# Side-chain recognition between a nanobody and PhnO

The target was PhnO, a protein from Enterobacteriaceae. Its binding site combined a helical surface, carrying both nonpolar and charged side chains, with neighboring loops and a short stretch of strand.

Target sequence: MLCDIQRADITHSDVIYALVCELKQATFDRDAFDVGLAANLRDANYHLALAWLDGKPVGLISLHLQFHLHHANWIGEIQELVVMPDARSAGVGKGLLNWAQTVAQQHGAEMTELSTNVKRIDAHRFYRREGYEPSHVRFTKPL

Starting nanobody: QVQLQESGGGLVQPGGSLRLSCAASGTLSDINVLGWYRQAPGKERELVASIFLSGNTKYAESVEGRFTISRDNVKNTLYLQMNSLKPEDTAMYYCRDPTRRSWGQGTQVTVSS

The two are predicted to dock like this:
């Protein structure tokens, strides 16, 4: 089964919002979300794609390209990746990762990277299967 | 544009049950994220229950285990089943598509003996 992966734009804001809500299992202030989404979509280094099966939205990936001084090169960070539960066996996640990898490679980036919650064991298995190594620990502090 | 209208509120004794309904003027299945909110007198509006694109649900701690959000795309209606009602559940209840900025009139739930 093939999914259709296409670059998102602001006209997709309702679908993007719903998929990010699905990822977080939470809702957000919609005005703040829309302002941030618009700013991200105007950034040439931000790349956002949607996956569709049979005309229904089944997934989303975001990629932010940044120059990392300690690499002396561009790195692609995947900030969001969500696949609808009923579409996970259809290879949607791998397709979205391949899309992001292609974009990063075309930019000349050295690698892609991501962080995931330590409690998301299914996500950890998926990323390891897709070639990601858990090489770092992420620390957070509320402000 | 789908419009949502609440109904099913009323007066009920503690421990009782009510089922709130939220009728859509368009096709409910076109709305990806929905929620029930409530506002007690003198308090801020709070999220009570959410249903997401996948059908997954999430509840405020104060109602978890007692309230159930569901949607019926055939009847074009979102529901909130409220069991084991307490006086603290007394509030005006609203259903909402969080992609919208406006609120409806709501439906009043009063839990009192």
């Amino acid at each position: 089964m093939l999914c259709d992966i296409q670059r998102a734009d602001i006209t997709h804001s309702d679908v993007i919002y719903a998929l990010v809500c699905e990822l977080k299992q939470a809702t957000f202030d919609r005005d703040a979300f829309d302002v941030g989404l618009a700013a991200n979509l105007r950034d040439a280094n931000y790349h956002l794609a949607l996956a569709w099966l049979d005309g229904k939205p089944v997934g989303l990936i975001s990629l932010h390209l940044q120059f990392h001084l300690h690499h002396a090169n561009w790195i692609g960070e995947i900030q969001e990746l969500v696949v609808m539960p009923d579409a996970r066996s259809a290879g949607v996640g791998k397709g979205l990762l391949n899309w992001a990898q292609t974009v990063a490679q075309q930019h000349g980036a050295e690698m892609t990277e991501l962080s995931t919650n330590v409690k998301r064991i299914d996500a950890h298995r998926f990323y390891r299967r897709e070639g990601y190594e858990p090489s770092h620990v992420r620390f957070t502090k509320p402000l | 544009q789908v419009q949502l209208q609440e109904s099913g509120g009323g007066l009920v004794q503690p421990g009782g049950s009510l089922r709130l309904s939220c009728a859509a003027s368009g096709t409910l299945s076109d709305i990806n994220v929905l929620g029930w909110y409530r506002q007690a007198p003198g308090k801020e509006r709070e999220l009570v229950a959410s249903i997401f694109l996948s059908g997954n649900t999430k509840y405020a701690e104060s109602v978890e285990g007692r309230f159930t959000i569901s949607r019926d795309n055939v009847k074009n209606t979102l529901y909130l089943q409220m069991n084991s009602l307490k006086p603290e559940d007394t509030a005006m209840y609203y259903c909402r598509d969080p992609t919208r900025r406006s609120w409806g009139q709501g439906t009043q739930v009063t839990v009192s003996s």

All structures and binding outcomes described here came from calculation rather than experiment. Residues are numbered sequentially along each chain, without an antibody numbering scheme.

In the starting model, the nanobody's three binding loops all met PhnO: CDR1 at Ala18, CDR2 around Glu22, Gln25 and Met84, and CDR3 at Tyr17, Arg30 and Asp31. Each nanobody mutant was made from, and compared with, the current lead, meaning the best design up to that point.

## p.Phe52Asp

Predicted affinity fell sharply with p.Phe52Asp in CDR2. The phenylalanine had rested against Cys21, Gln25 and Ala26 of PhnO, whereas the mutant could not be placed reliably. A short, charged carboxylate was probably a poor substitute for a broad nonpolar ring.

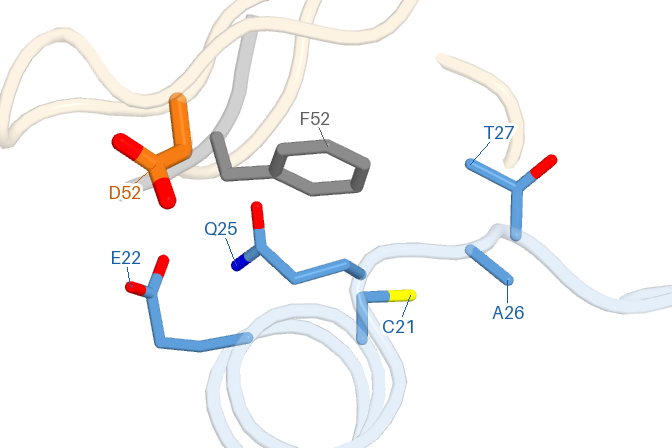
The p.Phe52Asp mutant overlaid on the earlier pose near PhnO Cys21, Gln25 and Ala26, with the old side chain gray, the new one orange and target residues blue. These views use one predicted model apiece and draw its polar contacts as dashes; the text goes by what most predictions agree on, which may be fewer bonds.

## p.Leu53Val

The neighboring mutation p.Leu53Val was strongly disfavored by the calculation. Leucine had touched the target's Leu19 and Met84 and made a backbone hydrogen bond to Glu22. No dependable binding mode emerged for valine, which is also nonpolar but may have lacked the reach.

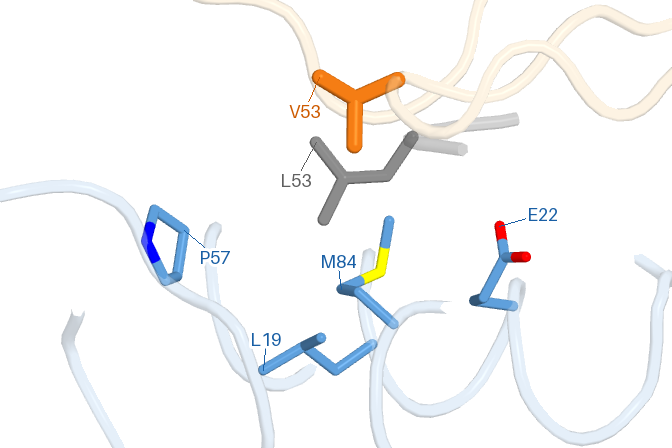
The p.Leu53Val mutant overlaid on the earlier pose beside PhnO Leu19, Glu22 and Met84.

## p.Leu53Tyr

With p.Leu53Tyr, predicted affinity rose substantially, and this mutant became the current lead. Tyrosine kept the contacts with PhnO Leu19 and Met84, extended to Lys56 and Pro57, and hydrogen-bonded to the Pro57 backbone. A long ring with a polar tip appeared to suit a nonpolar patch bordered by accessible backbone. In CDR1, Ile31 gained contact with target Pro57, while Asn32 left target Ala18.

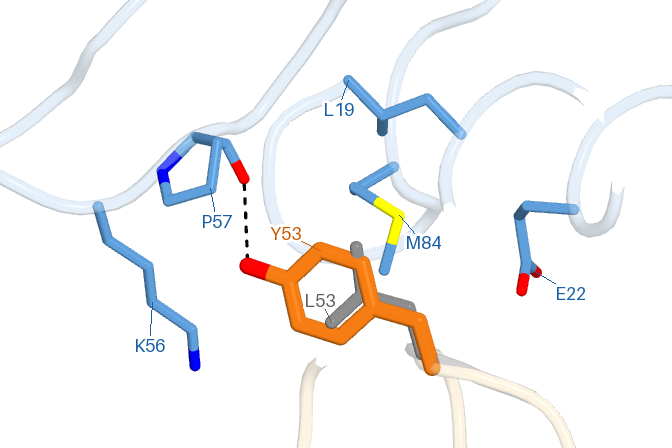
The p.Leu53Tyr mutation among PhnO Leu19, Lys56, Pro57 and Met84.

## p.Tyr53Thr

Predicted affinity was much lower for p.Tyr53Thr. Tyrosine had spanned the target's Leu19, Pro57 and Met84, but threonine yielded no credible pose. Like valine, it is short and branches near the backbone, again suggesting that reach mattered.

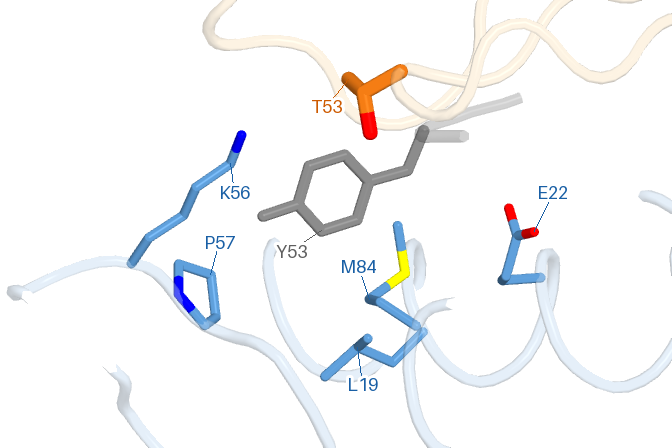
The p.Tyr53Thr mutant overlaid on the earlier pose near PhnO Leu19, Pro57 and Met84.

## p.Phe52Lys

The mutation p.Phe52Lys was predicted to diminish binding greatly. Without the ring against PhnO Cys21, Gln25 and Ala26, the nanobody's placement became uncertain. Both charges had now fared badly here, pointing to lost ring packing as the likely cause.

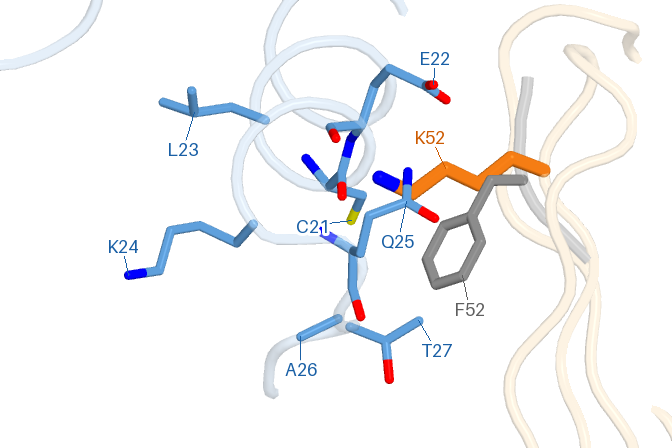
The p.Phe52Lys mutant overlaid on the earlier pose near PhnO Cys21, Gln25 and Ala26.

## p.Phe52Leu

Predicted affinity decreased with p.Phe52Leu. Leucine still met the target's Cys21 and Gln25 but missed Ala26, so nonpolar character alone seemed insufficient. Elsewhere, nanobody Ile31 and Val33 lost contact with target Pro57 and Cys21, respectively, and Arg101 lost a salt bridge to target Asp34, although Asn32 regained target Ala18.

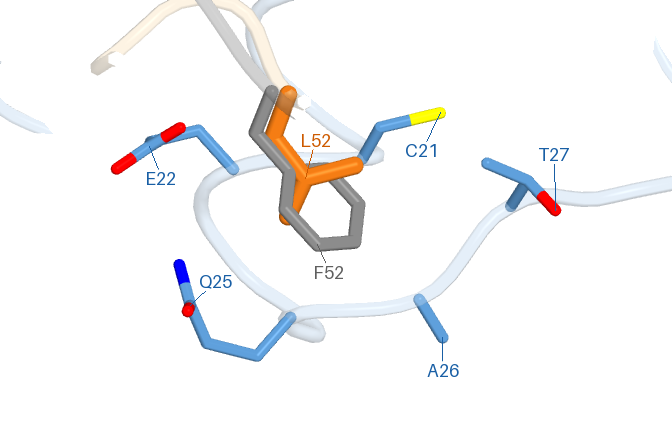
The p.Phe52Leu mutation beside PhnO Cys21, Gln25 and Ala26.

## p.Thr99Val

In CDR3, p.Thr99Val increased predicted affinity and was carried forward. Threonine had only grazed PhnO Asp14 and Arg30. Valine settled against Asp14 and Tyr17 and formed a backbone hydrogen bond to Arg30, which nanobody Arg101 now also touched. Exchanging a hydroxyl for a methyl group plausibly made this position easier to bury.

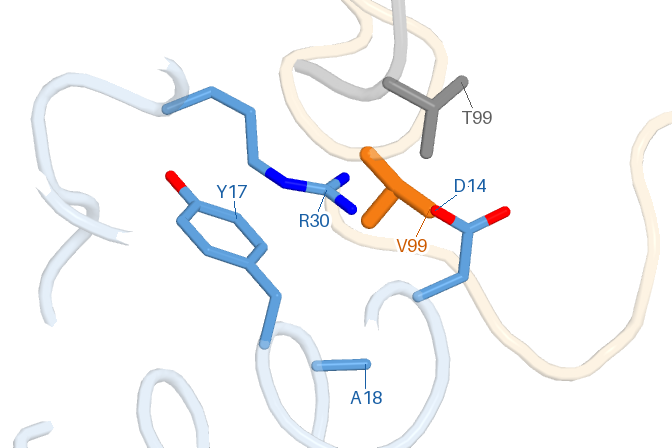
The p.Thr99Val mutation near PhnO Asp14, Tyr17 and Arg30.

## p.Phe52Met

The calculation disfavored p.Phe52Met. Methionine touched the same target residues as phenylalanine, Cys21, Gln25 and Ala26, so the contacts did not explain the difference. A flexible chain may have fitted less snugly than a flat, rigid ring.

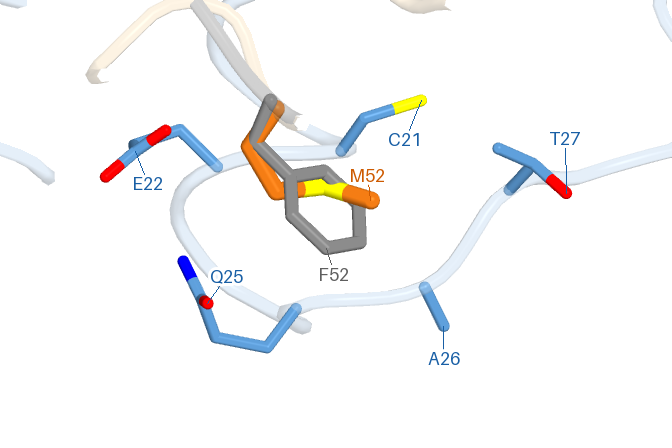
The p.Phe52Met mutation beside PhnO Cys21, Gln25 and Ala26.

## p.Tyr53Arg

Predicted affinity was lower with p.Tyr53Arg. Arginine preserved the hydrogen bonds to PhnO Glu22 and the Pro57 backbone and lay against Glu22 and Met84, but gave up packing with Leu19 and Pro57. It apparently supplied tyrosine's reach without its nonpolar face. Nanobody Val33 also shifted from target Ala18 to Thr27.

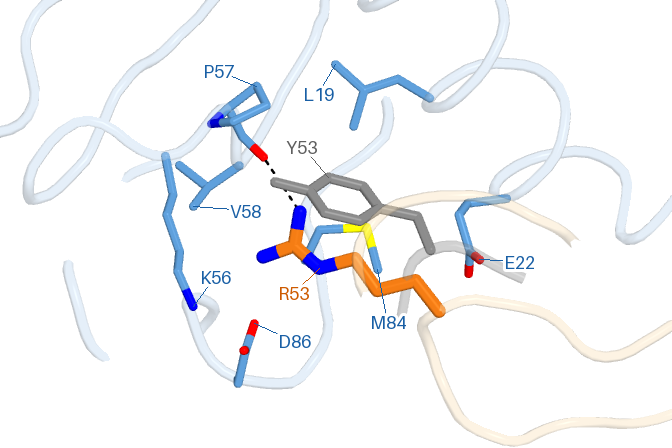
The p.Tyr53Arg mutation among PhnO Leu19, Glu22, Pro57 and Met84.

## p.Arg101Lys

The CDR3 mutation p.Arg101Lys left predicted affinity essentially unchanged and was not retained. Either side chain formed salt bridges with the target's Asp31 and Asp34 and touched Arg30. Lysine avoided arginine's close approach to the positive charge of Arg30, without evident benefit.

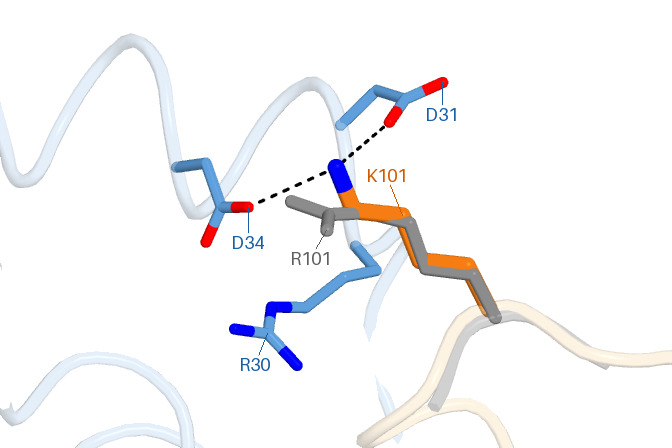
The p.Arg101Lys mutation near PhnO Arg30, Asp31 and Asp34.

## p.Ser54Lys

With p.Ser54Lys in CDR2, predicted affinity fell steeply. Serine had hydrogen-bonded to PhnO Glu22 through both backbone and side chain. Lysine kept only the contact with Pro85, suggesting that hydrogen-bond geometry mattered more than a charge opposite to glutamate's. The surrounding interface rearranged too: nanobody Phe52 lost target Cys21, Tyr53 gained a hydrogen bond to target Asp86, and CDR1 changed partners.

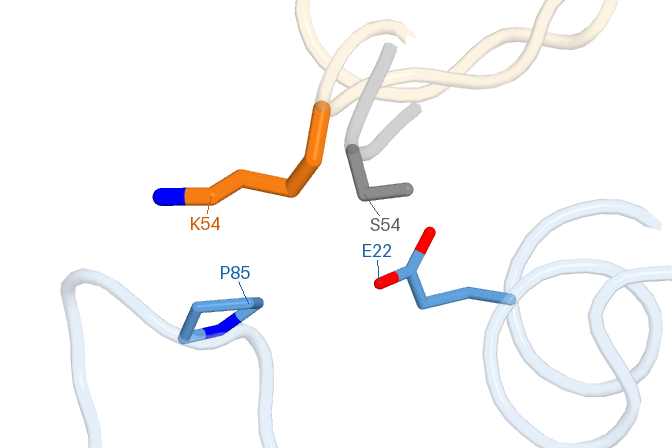
The p.Ser54Lys mutation near PhnO Glu22 and Pro85, with the earlier nanobody overlaid on the new pose.

## p.Val33Leu

In CDR1, p.Val33Leu was predicted to diminish binding. Valine had sat against the target's Ala18 and Cys21. Leucine retained Cys21 and reached Tyr17 and Thr27 but left Ala18, perhaps because it was too long to nestle against the helix.

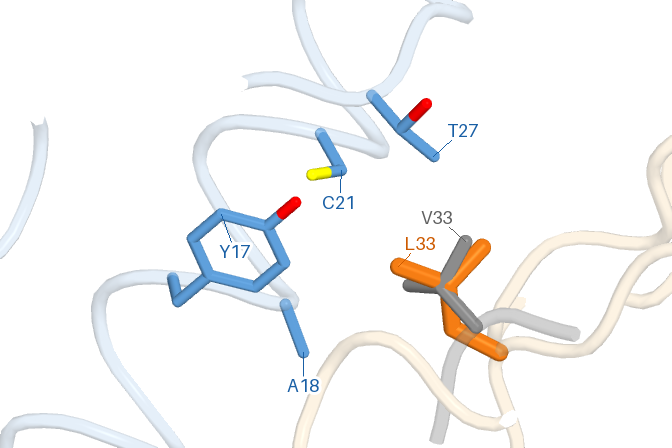
The p.Val33Leu mutation among PhnO Tyr17, Ala18, Cys21 and Thr27.

## p.Pro98Phe

Predicted affinity was higher with p.Pro98Phe in CDR3, and the mutation joined the current lead. Proline had contacted only PhnO Tyr17. Phenylalanine added Thr27 and a backbone hydrogen bond to Arg30, although nanobody Val99 lost contact with target Tyr17. Both the larger surface and a backbone freed from proline's ring may have helped.

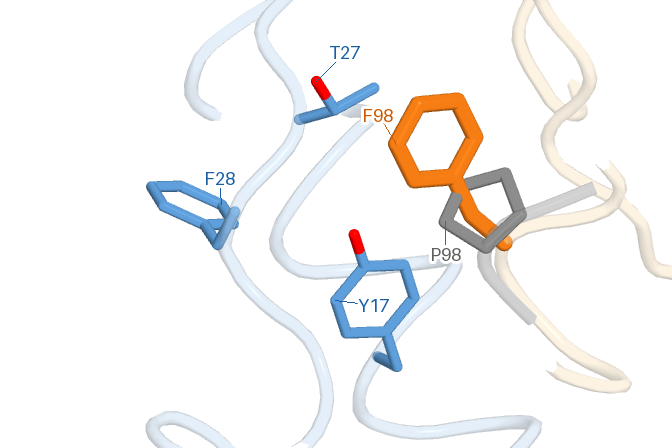
The p.Pro98Phe mutation beside PhnO Tyr17, Thr27 and Phe28.

## p.Phe52Lys revisited

Repeated on the current lead, p.Phe52Lys greatly decreased predicted affinity. Removing the ring from PhnO Cys21, Gln25 and Ala26 again left no trustworthy pose. The changes in CDR3 evidently could not compensate.

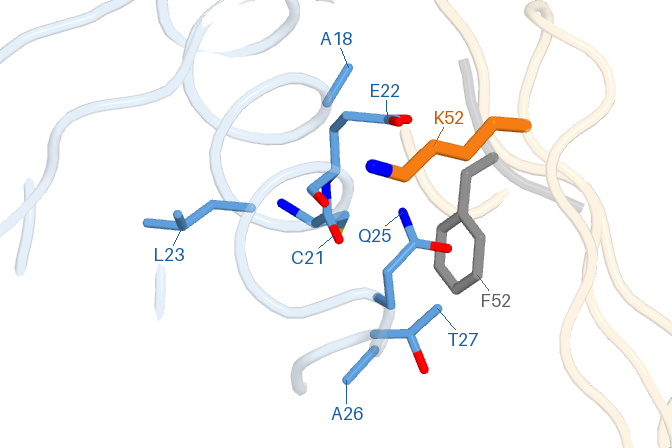
The p.Phe52Lys mutant overlaid on the preceding lead's pose near PhnO Cys21, Gln25 and Ala26.

## p.Phe52Arg

The calculation heavily disfavored p.Phe52Arg. Arginine touched the target's Cys21 and Gln25 and hydrogen-bonded to Gln25, but lost Ala26. The new bond probably could not repay the cost of putting a charge where the ring had been.

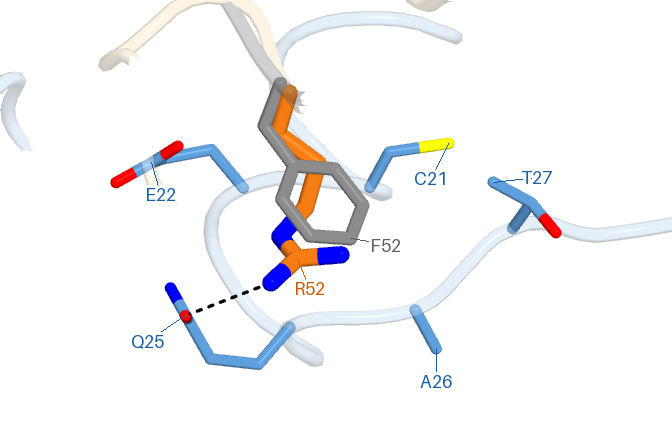
The p.Phe52Arg mutation beside PhnO Cys21, Gln25 and Ala26.

## p.Phe52Met revisited

On this lead, p.Phe52Met caused a large fall in predicted affinity. Methionine again kept phenylalanine's partners, but neighboring Tyr53 lost PhnO Leu19 and Pro57, including the hydrogen bond to the latter. Tyr53 gained a backbone hydrogen bond to target Glu22, and nanobody Ile31 picked up target Ala18 and Leu19. These shifts suggested that Phe52 also helped to position Tyr53.

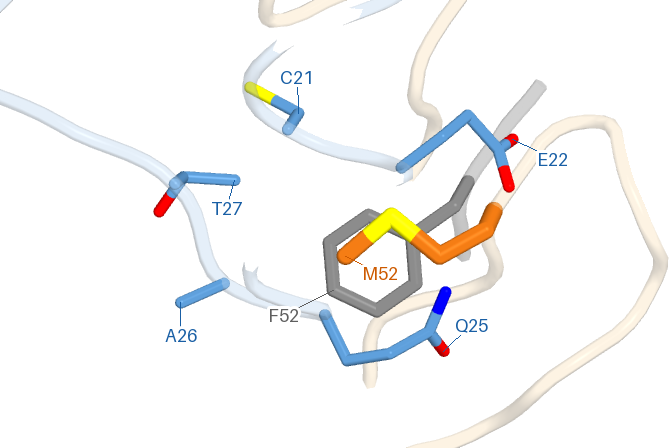
The repeated p.Phe52Met mutation beside PhnO Cys21, Gln25 and Ala26.

## p.Ser54Tyr

Predicted affinity decreased with p.Ser54Tyr. Tyrosine lay along the target's Met84, Pro85 and Asp86 and hydrogen-bonded to Asp86, but, like lysine, forfeited the bonds to Glu22. Nanobody Tyr53 also lost target Leu19, and CDR1 contacts shifted. The added surface seemed not to offset these losses.

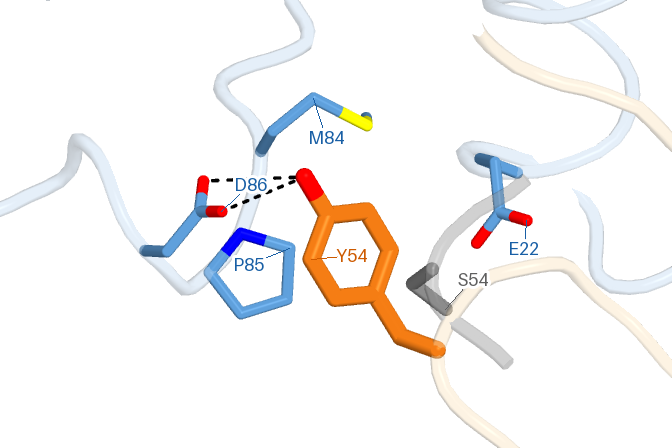
The p.Ser54Tyr mutation near PhnO Glu22, Met84, Pro85 and Asp86.

## The resulting design and the preferences of PhnO

The best design was p.Leu53Tyr/p.Pro98Phe/p.Thr99Val. Its interface was modelled with confidence, and its predicted affinity was much higher than that of the starting nanobody.

Final nanobody: QVQLQESGGGLVQPGGSLRLSCAASGTLSDINVLGWYRQAPGKERELVASIFYSGNTKYAESVEGRFTISRDNVKNTLYLQMNSLKPEDTAMYYCRDFVRRSWGQGTQVTVSS

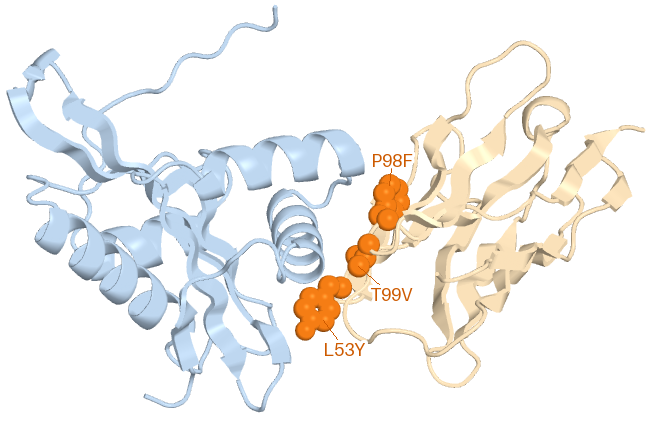
The final complex, with PhnO pale blue, the nanobody pale orange and the side chains changed by p.Leu53Tyr/p.Pro98Phe/p.Thr99Val as orange spheres.

The predictions favored an interface anchored by CDR2. Position 52 called for a nonpolar ring against PhnO Cys21, Gln25 and Ala26, and phenylalanine surpassed every replacement tried. Position 53 did best with tyrosine, which covered target Leu19 and Met84 while bonding to the Pro57 backbone. Position 54 favored a small serine hydrogen-bonded to target Glu22.

Around that core, the calculation preferred compact valines at nanobody positions 33 and 99 and phenylalanine at 98, and it accepted either arginine or lysine at 101, opposite the target's aspartates. It disfavored charged or aliphatic replacements at 52, short branched residues or arginine at 53, and added bulk at 33 or 54, even where the larger side chain made new contacts.